# A minibinder against a BrnT family toxin

The target, a BrnT family toxin from Coriobacteriales: MKEDYEFEWDSEKAKTNSHKHGISFPEAETIWDDPQALEVHLVSDPEDRWAIIGRTAKDCYLTAIFTWRDSRIRIISARKSTKKEIDSYEKYQ

The starting binder, 66 residues long: RRIIEFNPNLTRPEKDLYFDIKEEYFREALSPDGPGAAPSPEEREARAEAYREFKRAKAEYERSLQ

Folding the sequences together gives this model.
Amino acid sequence: MKEDYEFEWDSEKAKTNSHKHGISFPEAETIWDDPQALEVHLVSDPEDRWAIIGRTAKDCYLTAIFTWRDSRIRIISARKSTKKEIDSYEKYQ
Amino acid sequence: RRIIEFNPNLTRPEKDLYFDIKEEYFREALSPDGPGAAPSPEEREARAEAYREFKRAKAEYERSLQ
């Protein structure tokens, strides 16, 4: 059975992220469709934040920072993955 | 999908990723140009404490590689 993810973000942060990293948050949504994505817990306080490393629909490697808001995924930032992150992703195949 | 949370049983590649990605996160989060709105005093202290814990865990990990 297919599960649909729901996403949210701050619109001003999405604009800043696009200028800084060249990455749109709508593109970053597709990381969550990557069955090989790696999720790493980063911090708990004041809220849990996670990183997800994966391939987008365009086969680019991105790393996004996110938190859960109820059942929605709040994207905080997104950038191209580093070489070390890509190497780690590939080792877990 | 794989989920990586710190624990002593992580493999070495998992630990390498854990420490590398958290270091990059803290670099950005503690930057004057960091993402999002300016943190509250409580958020700043929580981030500072998390960073200190991270540094301790990283030092312990690096010693284990000797």

The binder's first strand pairs with the target strand around E39 and H41. Its first helix lies across a nonpolar surface formed by target V40, L42, V43 and I53, and its second helix approaches target P46 and R49.

All structures here are computed models, and every binding effect is predicted from them, not measured. Each round mutates the reference, the best design so far, and only mutations from an improved variant carry forward.

## The paired strand and the sheet face

Round 1 makes R2K/G36F. Binder R2 pairs with the backbone of target A37 and E39 and rests against L38 and Y92; G36, in a loop, has no stable partner. The variant's affinity is estimated to be higher, and it becomes the reference. K2 keeps the same contacts, while F36 reaches target R49 and I76, plausibly burying more surface.

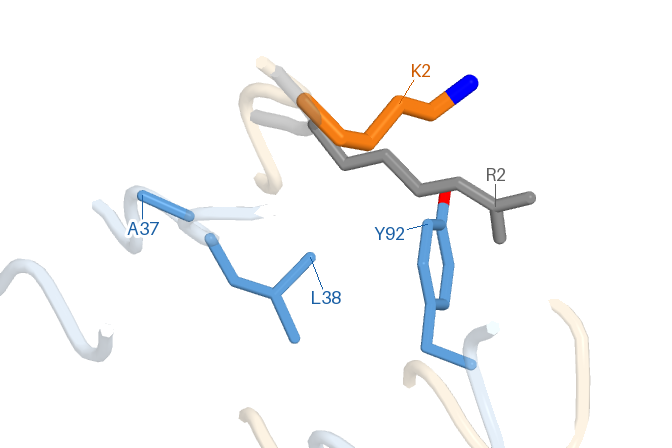
R2K beside target A37, L38 and Y92, with the old side chain gray, the new one orange and the target's residues blue. Dashes in these pictures mark polar contacts in a single prediction; the description keeps to bonds found in a majority of the models.

Round 2 makes Y18F/Y25F in the first helix. Y18 only grazes target V40 and H41, whereas Y25 lies against target L42, V43, R49 and I65 and hydrogen-bonds to R49. The prediction is that binding goes down. F25 loses the hydrogen bond and the I65 contact, a likely cost, although Y18F may contribute.

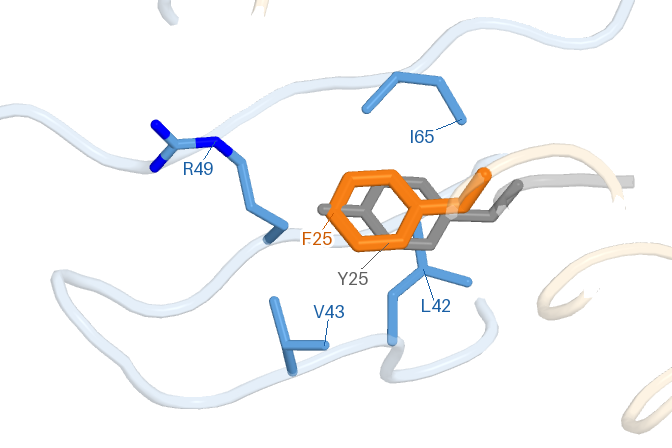
Y25F among target L42, V43, R49 and I65.

Round 3, E5L, replaces a glutamate that sits just past the binder's strand, against target H41 and W50. The mutation is expected to leave binding about as it is, so E5 stays. Leucine touches the same rings, and its greater hydrophobicity apparently adds little.

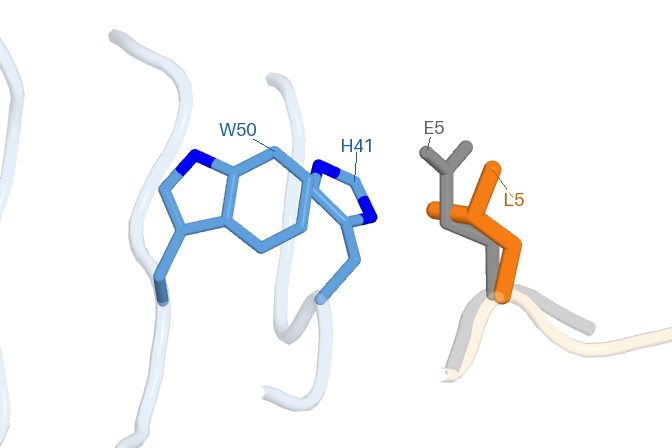
E5L beside target H41 and W50.

Round 4 makes I21P/E28H in the first helix, where I21 contacts target V40, A51 and T63, and E28 hydrogen-bonds to target S77. Predicted affinity shows a steep decline. The variant cannot be placed reliably, so its contacts are unknown. Proline, lacking a backbone NH, may disrupt the helix, but its effect is not separated from the histidine's.

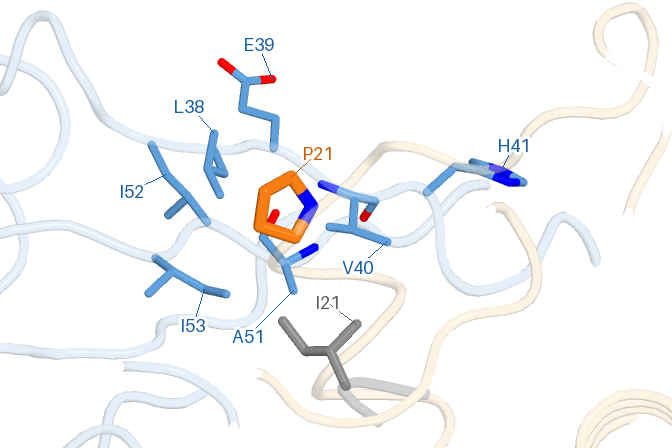
I21P, laid onto the earlier design's pose, near target V40, A51 and I53.

Round 5, K2R, restores arginine where lysine pairs with the target strand and touches L38 and Y92. Affinity is estimated to be close to that of the reference, which keeps K2. Arginine makes the same contacts. Since the two seem interchangeable, the gain in round 1 points to G36F.

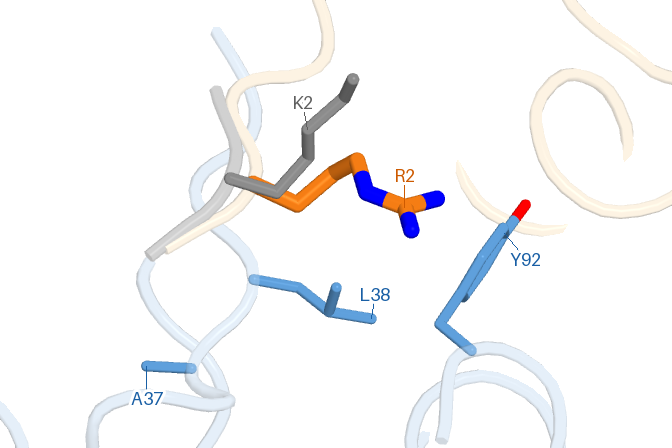
K2R beside target A37, L38 and Y92.

Round 6 makes I3R/Y25W. Strand residue I3 touches target E39 and W50; Y25 sits on the target's nonpolar patch and bonds to R49. The predicted call is that binding falls sharply. R3 adds a salt bridge to target E39, but W25 loses the R49 hydrogen bond and the I65 contact, and binder D33 loses its bridge to target K20. The bulkier indole may fit poorly.

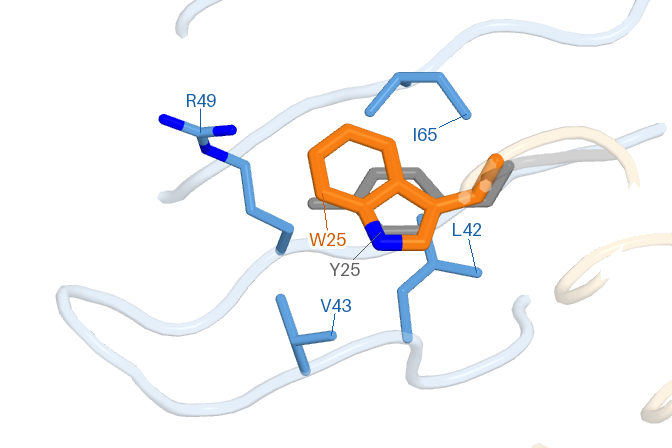
Y25W among target L42, V43, R49 and I65.

Round 7 makes I3R/I21V, changing the isoleucines that touch target E39 and W50, and target V40, A51 and T63, respectively. Together they are predicted to strengthen binding, and both enter the reference. R3 again bridges to target E39, and V21 contacts target V40 and E85. Neither earns sole credit, but the result suggests that W25 is the liability in round 6.

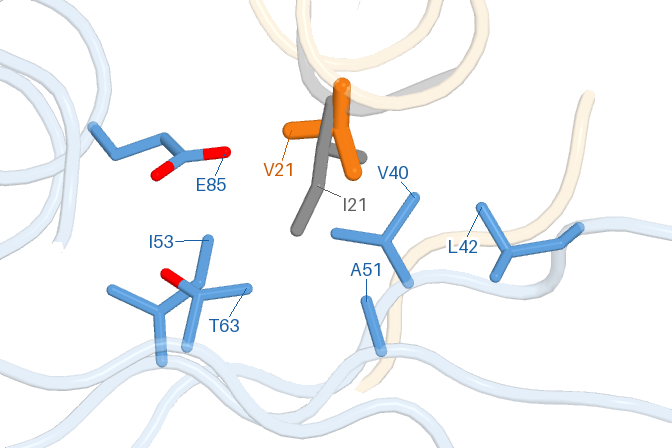
I21V near target V40, A51, T63 and E85.

## The helices and their connecting loop

Round 8, E43Q, neutralizes a second-helix residue that touches target P46 and forms a salt bridge with R49. Computed affinity shows a large decline. Q43 holds no lasting contact. As the side chains are similar in size, charge is probably what matters.

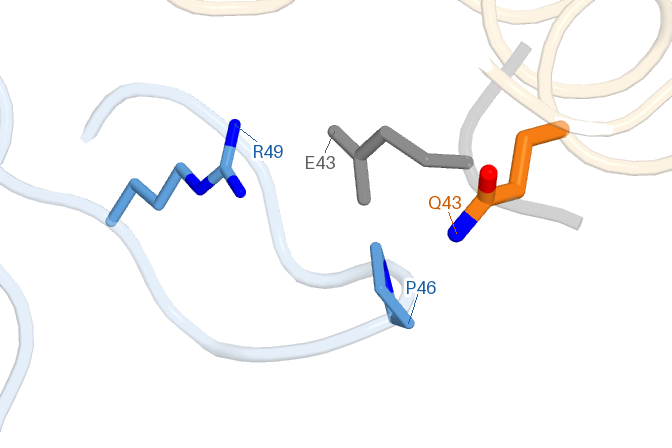
E43Q beside target P46 and R49.

Round 9 makes L17I/V21W on neighboring helical turns. L17 touches target E85 and S88, and V21 touches target V40 and E85. Affinity is estimated to be far lower than the reference's. Yet I17 meets target L38, S88 and Y92, and W21 adds target A51, I53 and a hydrogen bond to S88. These contacts do not explain the loss; crowding under the helix is one possibility.

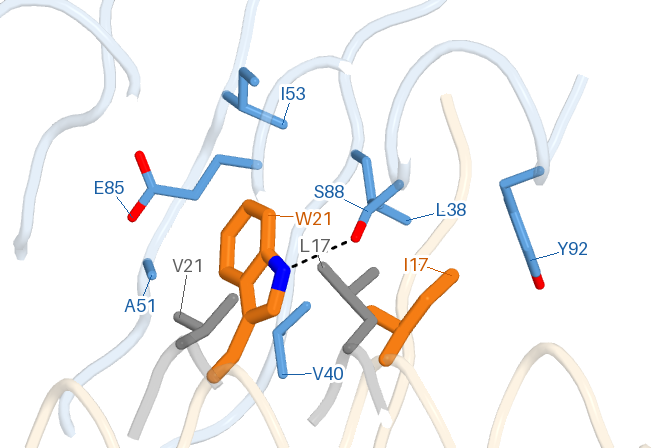
L17I/V21W among target L38, V40, I53, S88 and Y92.

Round 10 makes S31R/F36K in the loop. S31 hydrogen-bonds to target K20, and F36 now nestles against target I65, I76 and S77. The prediction puts binding far down. R31 brings a positive charge near target K20, while K36 leaves the nonpolar site and merely brushes target D10 and E12. Both repulsion and lost packing could contribute.

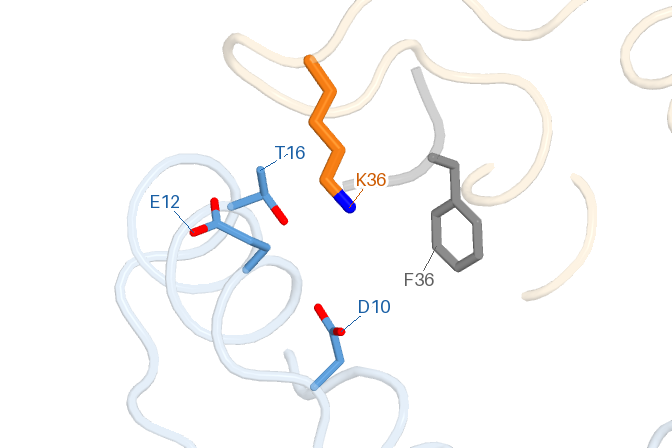
F36K near target D10, E12 and T16, with the old binder laid onto the new pose.

Round 11 makes S31A/P35E. Binder S31 bonds to target K20, and binder P35 rests on target N17 and S77. The pair is expected to weaken binding greatly. A31 has no steady partner. E35 bridges to target K13 and K20 and hydrogen-bonds to H21, but binder D33 and E43 lose their salt bridges. The new pairings may come at the price of the loop's shape.

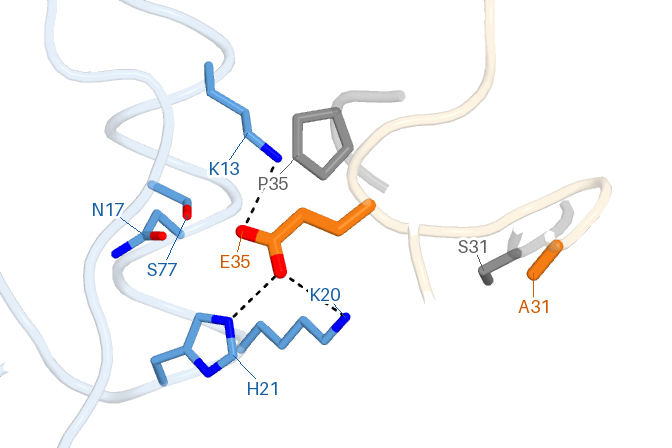
S31A/P35E near target K13, N17, K20, H21 and S77, with the old binder laid onto the new pose.

Round 12, K22A, shortens a first-helix lysine that leans on target L42 and hydrogen-bonds to its backbone. Predicted affinity shows an improvement, and A22 joins the reference. Alanine scarcely reaches L42, and binder R1 gains a bond to the backbone of target D34. The local contacts do not explain the gain; alanine's preference for helices may help.

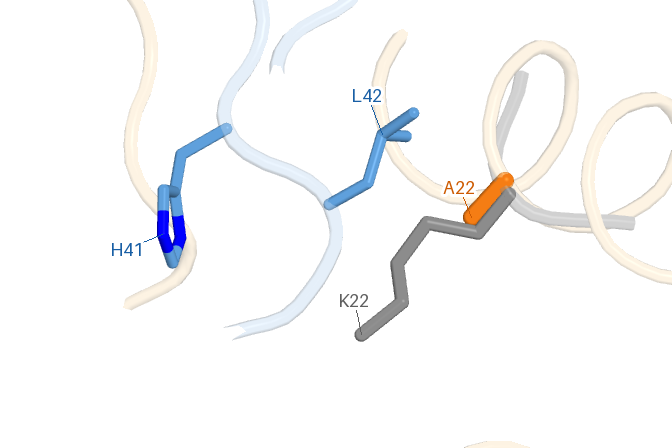
K22A beside target H41 and L42.

Round 13 makes E43Q/R47Y in the second helix. E43 touches target P46 and bridges to R49, while binder R47 holds a like charge near that arginine. The estimated affinity is far below the reference's. Y47 contacts both target residues and hydrogen-bonds to R49, but Q43 again disengages. Relieving the repulsion apparently cannot replace the salt bridge.

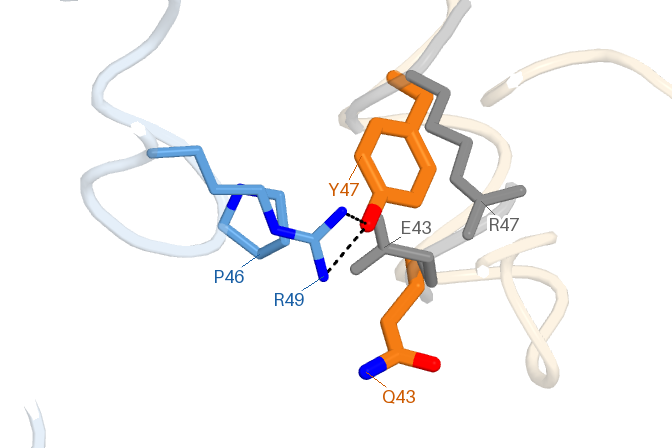
E43Q/R47Y beside target P46 and R49.

Round 14, E28H, changes a first-helix glutamate that now hydrogen-bonds to target H21. The computed call is a large drop in binding. H28 finds no stable contact, and binder S31 loses its bond to target K20. A carboxylate probably suits this basic patch better than a mostly neutral ring, so proline need not explain all of round 4.

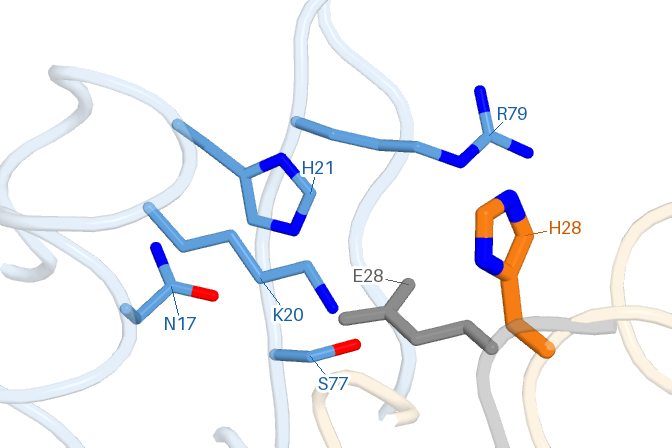
E28H near target N17, K20, H21, S77 and R79.

## The strand ends and the flanking contacts

Round 15 makes E5R/P13D. E5 lies against target H41 and W50; P13, early in the first helix, touches target K91 and bonds through its backbone to Y92. The mutations are predicted to strengthen binding, and the reference takes both. R5 hydrogen-bonds to target H41, and D13 forms a salt bridge with target K91. Either polar pairing could account for the gain.

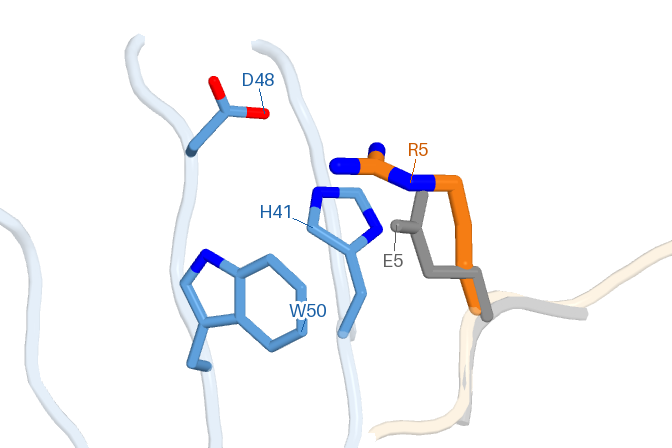
E5R near target H41, D48 and W50.

Round 16 makes R1P/A22D. R1 bonds to the backbone of target W32 and D34, touches A37 and bridges to E39; A22 just skims target L42. Modelled affinity shows a steep decline. D22 contacts target L42, but P1 keeps only glancing contacts, and binder E28 loses a bridge to target K20. Losing the arginine's network is a plausible cause, though aspartate may also destabilize the helix.

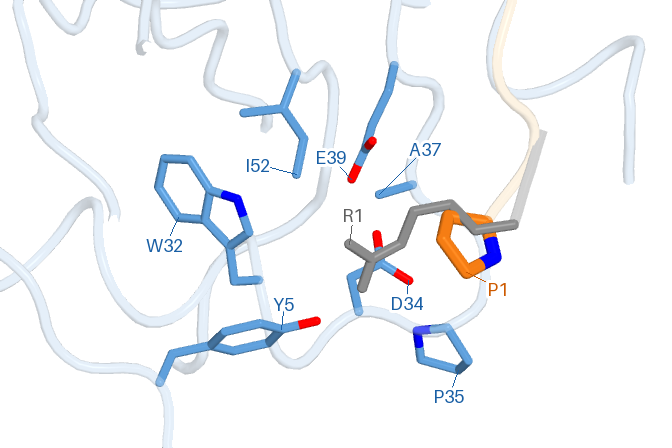
R1P near target W32, D34, P35, A37 and E39.

Round 17, F26L, replaces a first-helix ring that rests on target V43. Affinity is estimated to be lower than the reference's. L26 makes no persistent contact, and binder V21 parts from target V40. Leucine seems to lack the necessary reach.

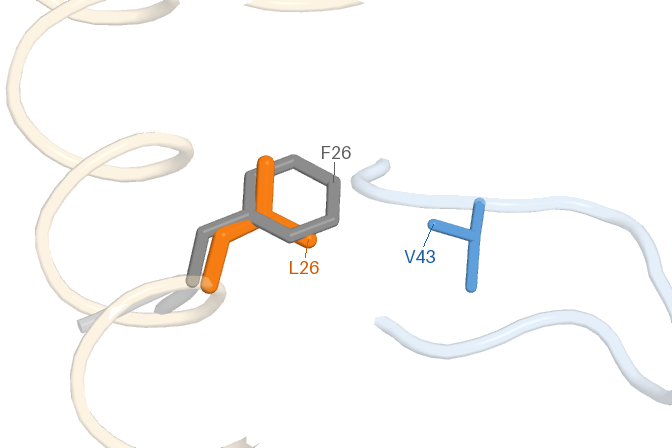
F26L beside target V43.

Round 18 makes R1N/E43F, replacing the salt-bridge partners of target E39 and R49, respectively. The prediction is that binding falls a long way. N1 hydrogen-bonds to target E39 but loses the bonds to W32 and D34, and F43 keeps only target P46. Both salt bridges vanish, and either loss could contribute.

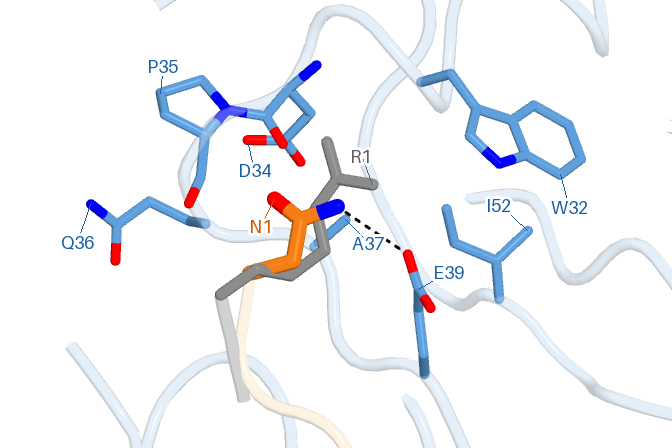
R1N near target W32, D34, A37 and E39.

## What the target asks of a binder

The best design comes from round 15 and carries R2K/I3R/E5R/P13D/I21V/K22A/G36F. It is predicted to bind far better than the starting binder, through a confidently modelled interface.

Its sequence: RKRIRFNPNLTRDEKDLYFDVAEEYFREALSPDGPFAAPSPEEREARAEAYREFKRAKAEYERSLQ

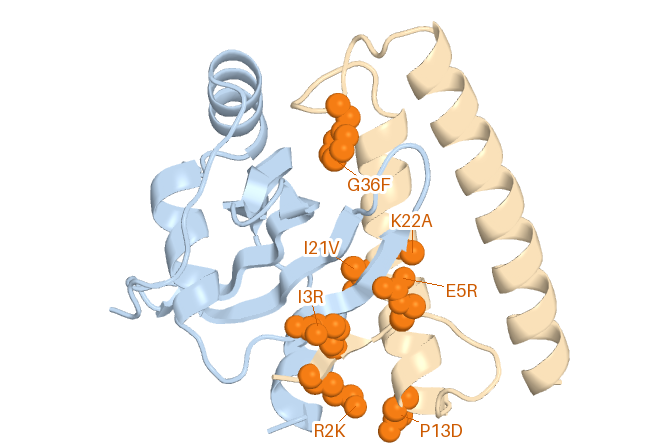
The final complex, with the target pale blue, the binder pale orange and side chains that differ from the start as orange spheres.

The predictions favor a binder strand paired with the target's, with R1 and R3 around target E39 and either lysine or arginine at position 2. Across the sheet they favor binder Y25 with its hydroxyl, phenylalanine at 26 and 36, a modest aliphatic side chain at 21 and alanine at 22. Around this core they favor acids facing basic residues, most clearly binder E43 at target R49 and binder E28 near target K20 and H21. Binder R3 with V21, and R5 with D13, are supported only as pairs.

The predictions disfavor removing the charge at 28 or 43. They also disfavor variants with proline or tryptophan at 21, or with binder R1, Y25, S31 or P35 replaced, although each of those changes comes with a second mutation. Added contacts alone are a poor guide to predicted affinity when they displace established ones.